# Fitting a nanobody to an acyl carrier protein

How can a binder cover exposed aromatic rings while satisfying the acidic side chains, hydroxyls and backbone groups around them? Burying a ring is usually favorable, but a polar group stripped of water needs a new partner. This site on a Paenibacillus acyl carrier protein poses both problems.

Target sequence: MLNETNAFERLKKVLAESLDIEPNDIQLNQKLFVDYTVESTETLEITFRLEQEFDLTMEDDEFWNIANLIANNGMYNGKFTEEAVQLIQSNFDISEDVIQSLDSPFSIYHHITINDLLKYTLKKTNNS

Starting nanobody: EVQLVESGGGLVQAGGSLRLSCVASGILSKNSAIAWYRQPPGNERDWVATIFSRMTFYADSVKGRFTVSRDNAKNTLYLQMNSLEPEDTATYYCWDGRHPIWGQGTLVTVSS

In silico complex, binder last:
């Protein structure tokens, strides 16, 4: 089993190299798309380096594409359905109050943290 | 207040290309997700693509064929549609996620 502290140090290396930043500035509570302004090309770089560092496979960009799954049917009359909330919370540590404040399923990406990516990485590595 | 207006639709043969535009009349917020949806004749509206915070997202049915982009200087979003198929025939809408009111859309017809 990969321990969380070791995994975080390795994840910092992945992110520092992908984003050209100092690894010691990276903290688990930082918001990946807000604090670092990550773009589509950078998610490809992060994915590539993450897969190599941890010997894992991110099927169909699954971490980055959660909102795709609820783009058609995740909201009704401006409110997320129970099923959409459950899907989001099974992947990201976002409270229901925050989820229900969003205008779009894709706005969840403003709330994704480095800890969310670490938890995904641990799950994929421990299950492989 | 932001108003979104779609244009660029038309008749095109299968295998062809079109570029749709979504023009904003105000300042686009980088915190807004701007999405393209389409409604085929007689069917429900279906998500196509989204741009959010310089991230792009695509439905599986259009991935690799469609590209969404933004020109901030013109307050315009584009949907570049390549390798068009008859099943891409639909009225295309852009939507900023803020409210239930949709614009008139732009009709794309792909002939076989």

All structures and binding outcomes here are computed, and none has been measured. Residues are numbered sequentially along each chain, without an antibody numbering scheme. Each variant is built from and compared with the parent sequence, the best design so far.

## CDR2 and its neighbors

Compared with the starting parent sequence, does the S53R, R54G and P100S variant bind better? No, predicted binding declines sharply. In the binder's CDR2 loop, Arg53 gains hydrogen bonds to the target backbone at Phe33, Tyr36 and Val38, but removing Arg54 costs a salt bridge to target Glu39. Ser100 in CDR3 only grazes target Asp103, and the pose shifts. These contacts do not readily explain so large a loss.

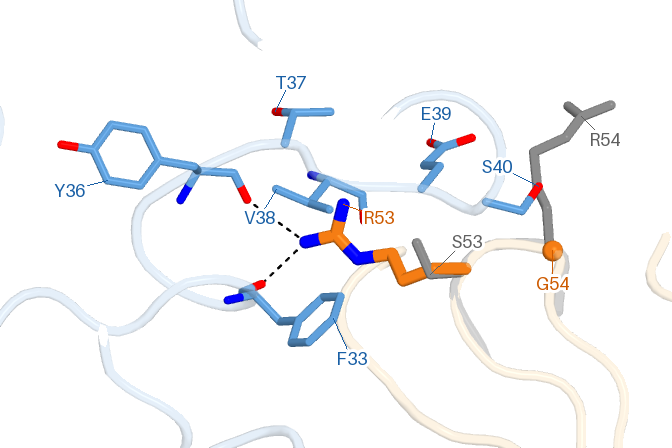
S53R and R54G beside target Phe33 and Tyr36 through Ser40, with old side chains gray, new ones orange and target residues blue. Only one of the repeated predictions is pictured each time, with dashes for its possible hydrogen bonds; only those that persist from model to model count as bonds in the text.

Are N31S, R54K and G97N deleterious to binding? Yes, severely so in the prediction. In the parent sequence, Asn31 rests against target His110 and Arg54 pairs with target Glu39. Lysine keeps the positive charge, but no reliable complex emerges to show whether that pairing survives.

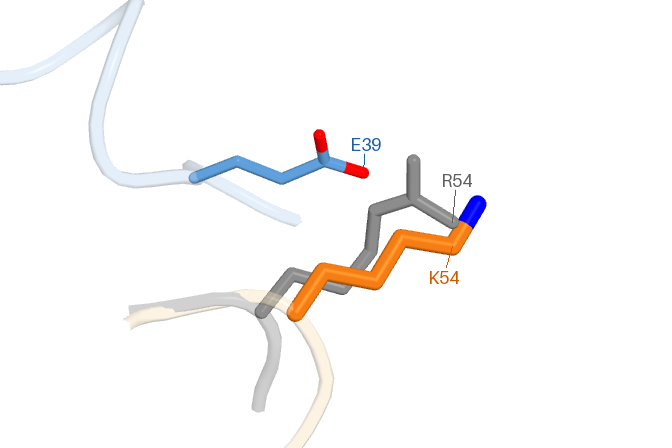
R54K beside target Glu39.

Do T50A and G97D hurt or help? They hurt predicted binding badly. Binder Ala50 still meets target Phe106, and Asp97 gains a hydrogen bond to target Ser107. However, binder Phe52 leaves both of those residues for target Phe33, a rearrangement that may outweigh the new bond.

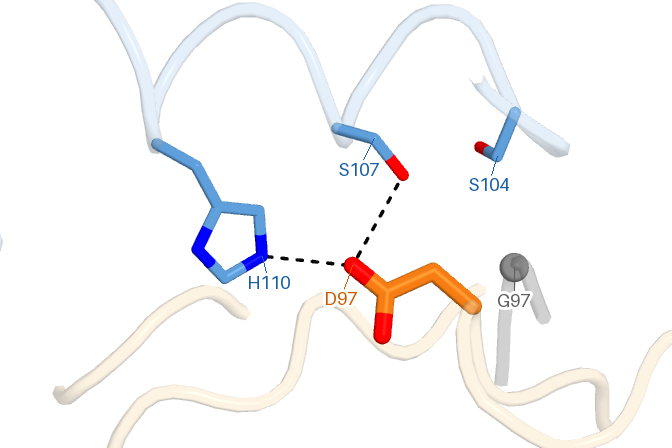
G97D with target Ser104, Ser107 and His110.

Do N31Q, T50F and T56H make a better binder? No, a far worse one is predicted, with no dependable structure. All three side chains grow, which could crowd the binder's existing contacts with target His110, Phe106 and Ser40, respectively.

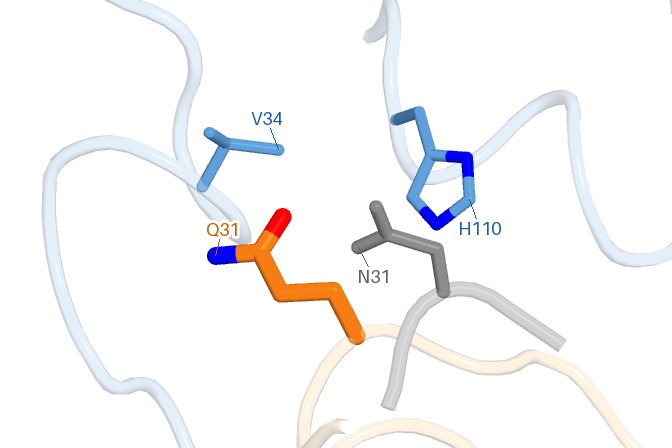
N31Q near target Val34 and His110.

Should the pairing of S53R and P100S be avoided? Yes, computed binding drops steeply. Binder Ser53, which only brushes target His110, becomes an arginine directly beside Arg54. Adjacent bulky, positive residues might strain the loop, but the pose is too uncertain to tell.

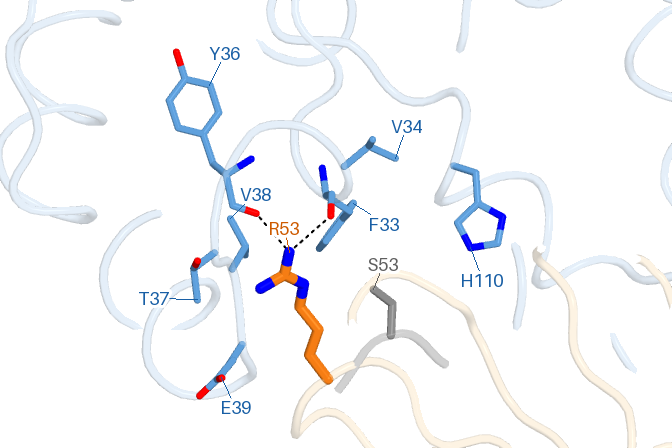
S53R near target Phe33, Tyr36, Val38 and Glu39.

## The patch around target Phe106

Do F52I and R54K strengthen binding? No, modelled binding gets much weaker. The parent's Phe52 lies against target Phe106, Ser107 and His110. Isoleucine lacks its broad, flat face and may cover them poorly, though there is no trustworthy pose and the lysine could also contribute.

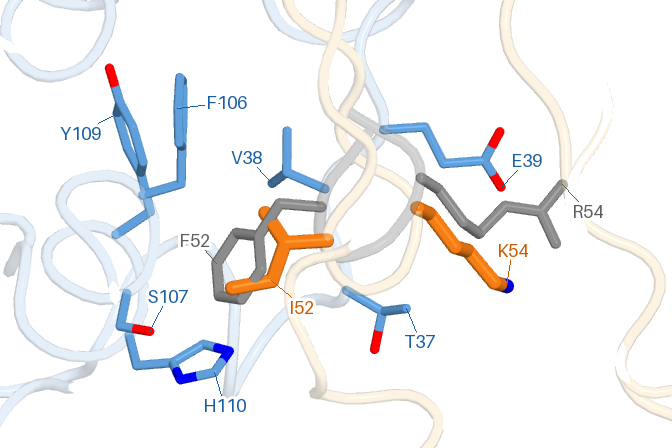
F52I and R54K with target Glu39, Phe106, Ser107 and His110.

Does the A33I and G97E variant improve on the parent sequence? No, predicted binding is on a par. In CDR1, Ile33 reaches target Phe106, Ser107 and His110, where alanine made little contact, and binder Glu97 hydrogen-bonds to the latter two. The pose shifts, however, and the loss of contacts from binder Asn31, Tyr37 and Trp47 may offset these gains. The variant is set aside.

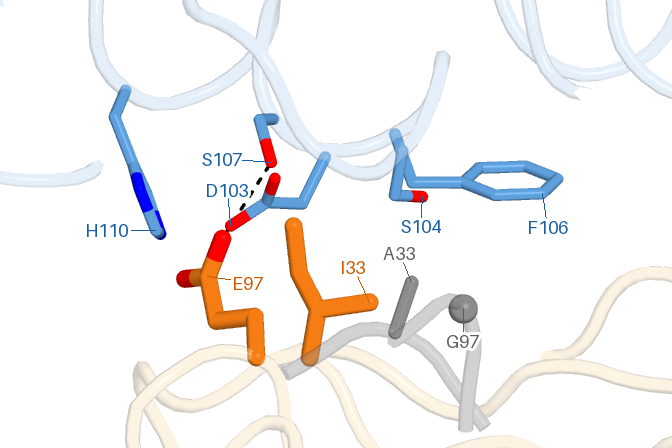
A33I and G97E with target Phe106, Ser107 and His110.

Are N31D and T50I deleterious? Yes, the computed penalty is large, and the binder cannot be placed reliably. Aspartate puts a charge where the binder touched target His110, while isoleucine adds bulk and removes a hydroxyl beside target Phe106. Either could be responsible.

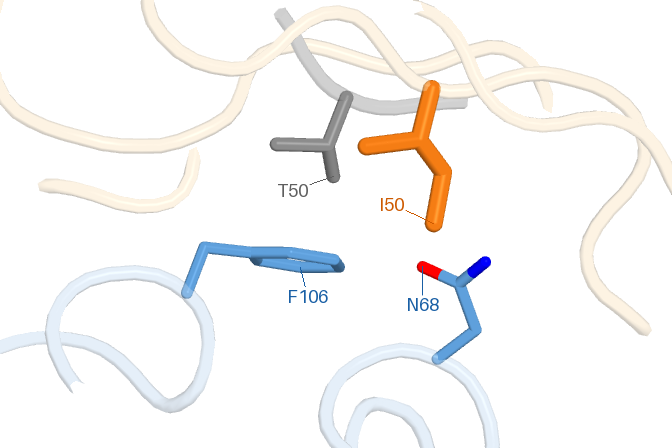
T50I near target Asn68 and Phe106.

Do T50D, F52L and Y58F help or hurt? They greatly hurt modelled binding, leaving no credible pose. Binder Thr50 and Phe52 both lean on target Phe106, so burying a charge and removing a ring there is plausibly costly. Binder Tyr58 bonds to target Asn68 through its backbone, which phenylalanine could also do.

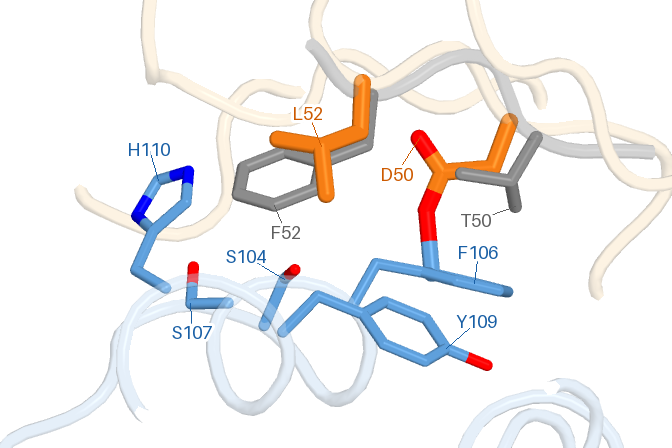
F52L and T50D near target Phe106, Tyr109 and His110.

## The target's Ser40 region and Ser107 helix

Do I34V and T56L make this a better binder? No, it is predicted to be much worse. Binder position 34 makes no steady target contact either way. Binder Leu56 keeps the backbone hydrogen bond to target Ser40 but loses the one from threonine's hydroxyl, a possible cause of the decline.

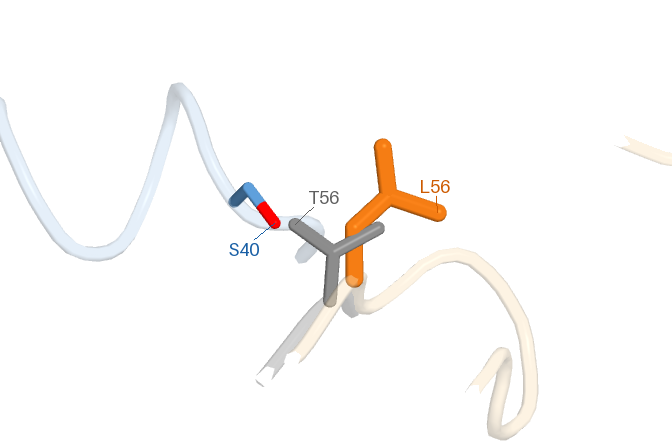
T56L beside target Ser40.

Should the combination of S53R, R54G and G97E be avoided? No, it boosts predicted binding and becomes the parent sequence. In a shifted pose, the salt bridge to target Glu39 is gone, but binder Arg53 lies along that residue and hydrogen-bonds to the backbone of target Phe33 and Val38. Binder Glu97 bonds to target Ser104, Ser107 and His110, whose donors suit a carboxylate. The same CDR2 pair fares badly alongside P100S, so gaining Glu97, keeping Pro100 or both appear to matter.

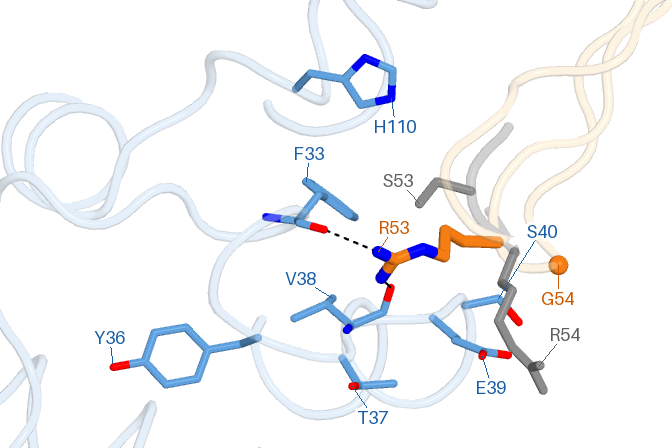
S53R and R54G with target Phe33, Val38, Glu39 and Ser40.

Do T50Q and W95Q strengthen binding? No, it is expected to be far weaker, and the complex is unresolved. The parent's Thr50 contacts target Phe106, and its Trp95 covers target Asp103 and Ser104. Flexible, polar glutamines may replace those surfaces poorly.

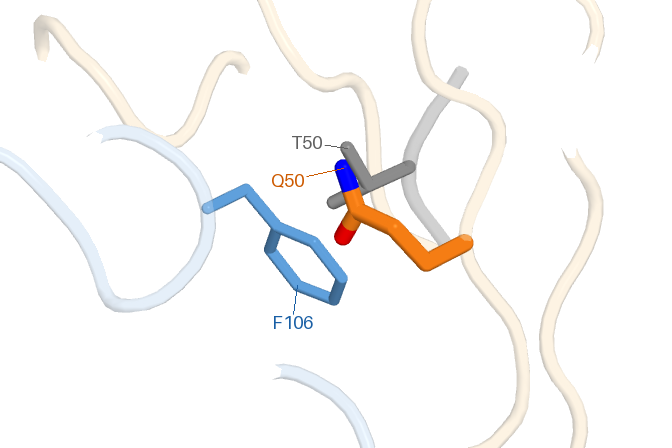
T50Q beside target Phe106.

Does the Y58F and R98Y variant bind better than the parent sequence? No, computed binding is about level, and neither change is kept. Binder position 58 retains its backbone bond, which in this parent goes to target Asn72. Binder Tyr98 settles against target His110, but Glu97 loses its bonds to that histidine and target Ser104, perhaps cancelling the benefit.

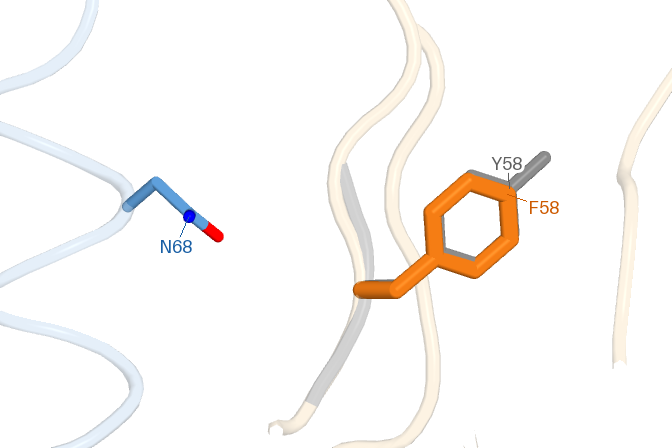
Y58F near target Asn68.

Are N31L, R53Q and W95H deleterious? Yes, strongly, according to the prediction. Binder Leu31 adds packing against target Val34 and His110. However, Gln53 lacks arginine's bonds to the backbone of target Phe33 and Val38, and His95 loses tryptophan's hold on target Asp103 and Ser104. These losses probably dominate.

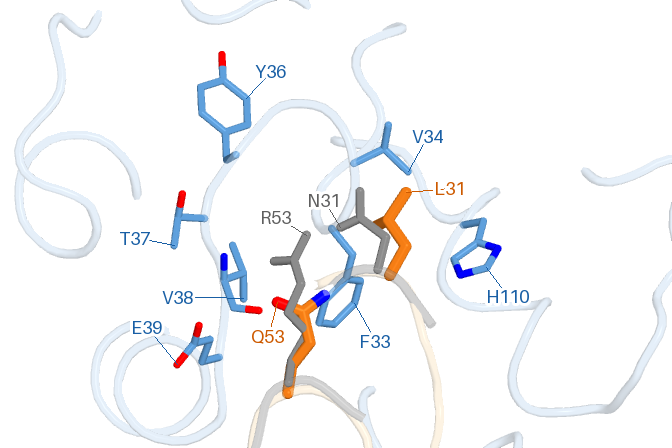
R53Q and N31L with target Phe33, Val34, Val38 and His110.

Do R53H and R98L hurt or help? They hurt predicted binding. Binder His53 keeps the bond to target Val38 but only rests against target Phe33, where arginine bonded to the backbone. Binder position 98 skims target His110 either way, so losing Arg53's reach is the likelier cause.

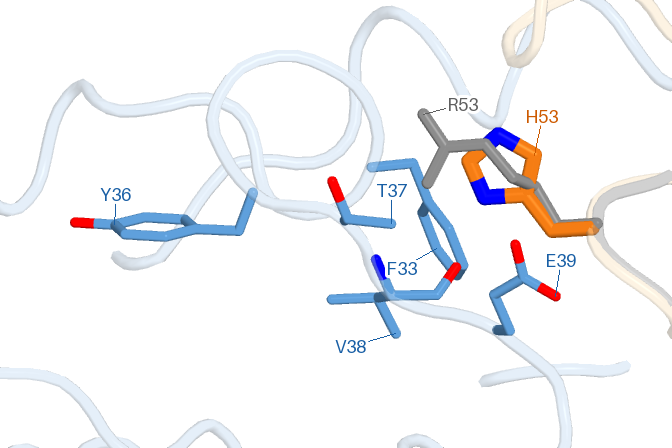
R53H with target Phe33, Val38 and Glu39.

## The target's aromatic face and its rim

Do F57L and E97D make a better binder? No, the modelled binder is far worse and has no convincing pose. The parent's Phe57 spans target Asn68, Phe106 and Tyr109, which leucine may cover less well. Aspartate also shortens the binder's reach toward target Ser107 and His110.

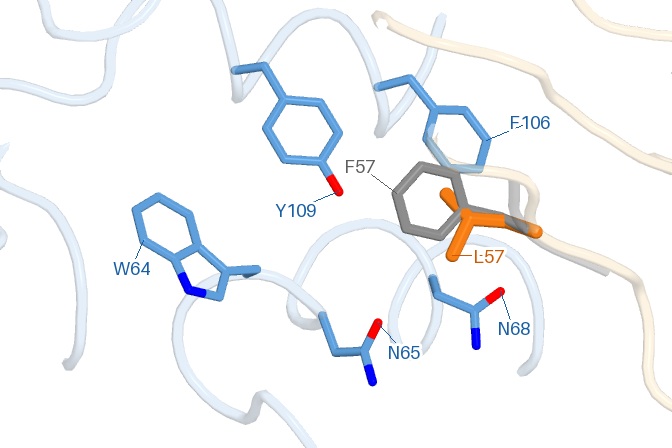
F57L near target Asn68, Phe106 and Tyr109.

Should T50V, G54Y and R98K together be avoided? Yes, expected binding falls a long way. Valine removes a hydroxyl beside target Phe106, tyrosine replaces a flexible glycine near target Ser40, and lysine alters a marginal contact with target His110. Without a reliable structure, the cause stays open.

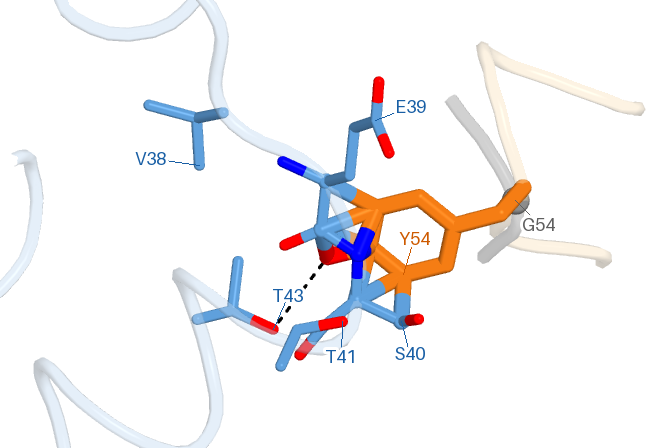
G54Y near target Glu39, Ser40 and Thr43.

Do A33G, T50S and G54K strengthen binding? No, predicted binding weakens greatly, and the pose is uncertain. The first two changes each remove a methyl group near target Phe106, possibly loosening the fit, while lysine may restrict the binder's loop beside target Ser40.

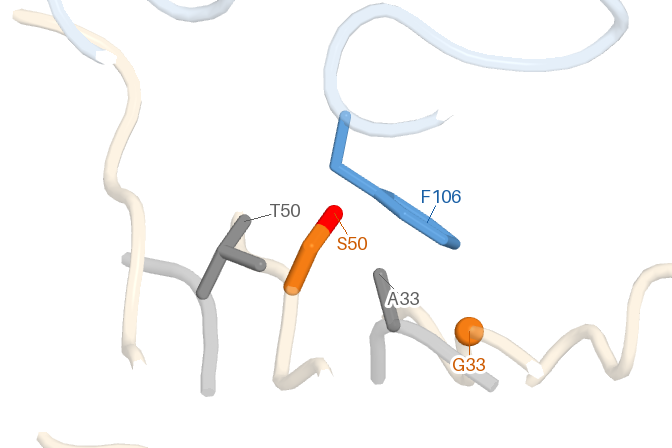
T50S and A33G beside target Phe106.

Does the A33I and E97D variant improve on the parent sequence? Yes, predicted binding improves, and both changes are kept. Binder Ile33 fits against target Phe106, Ser107 and His110, whereas alanine scarcely reached Phe106. Binder Asp97 gives up glutamate's hydrogen bonds, and Pro100 gains contact with target Asp103. Better packing plausibly repays the lost bonds, although neither change is tested alone and the earlier variant with A33I only breaks even.

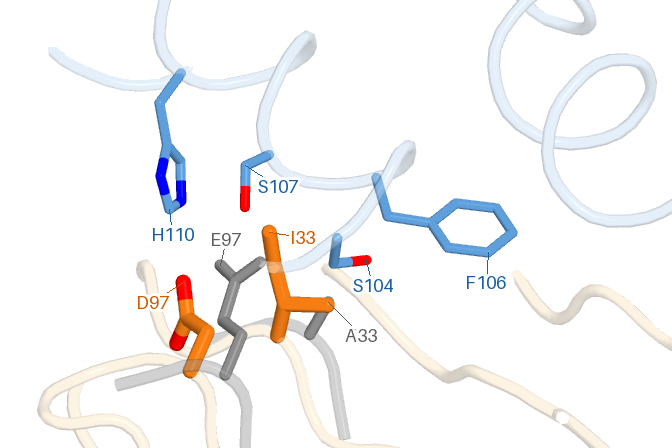
E97D and A33I with target Ser104, Phe106, Ser107 and His110.

## The whole interface

The best design overall carries A33I, S53R, R54G and G97D, and is predicted to bind far better than the starting nanobody.

Final sequence: EVQLVESGGGLVQAGGSLRLSCVASGILSKNSIIAWYRQPPGNERDWVATIFRGMTFYADSVKGRFTVSRDNAKNTLYLQMNSLEPEDTATYYCWDDRHPIWGQGTLVTVSS

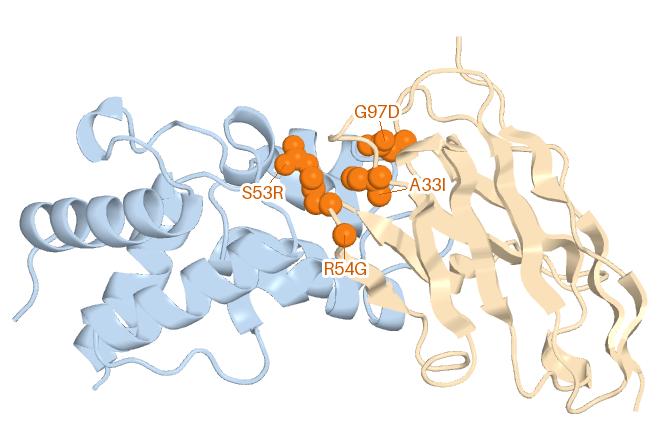
The final complex, with the target pale blue, the binder pale orange and side chains that differ from the start as orange spheres.

What does this target want from a binder? The predictions favor a hydrophobic cover over target Phe106, Tyr109 and His110, built from binder Ile33, Thr50 and the aromatic Trp47, Phe52 and Phe57. They also favor a long hydrogen-bond donor, binder Arg53 with glycine beside it, reaching the backbone of target Phe33, Tyr36 and Val38. At the edges, binder Met55 lies against target Phe33 and Ser40, while binder Trp95 and Pro100 cover target Asp103. Both improvements have an acidic residue at binder position 97, though its hydrogen bonds seem dispensable alongside Ile33.

The predictions argue against replacing binder Thr50, removing the large aromatic side chains at 52, 57 or 95, shortening Arg53, enlarging the glycine next to it or dropping Thr56's hydroxyl. Because these changes always come with others, each warning remains an inference.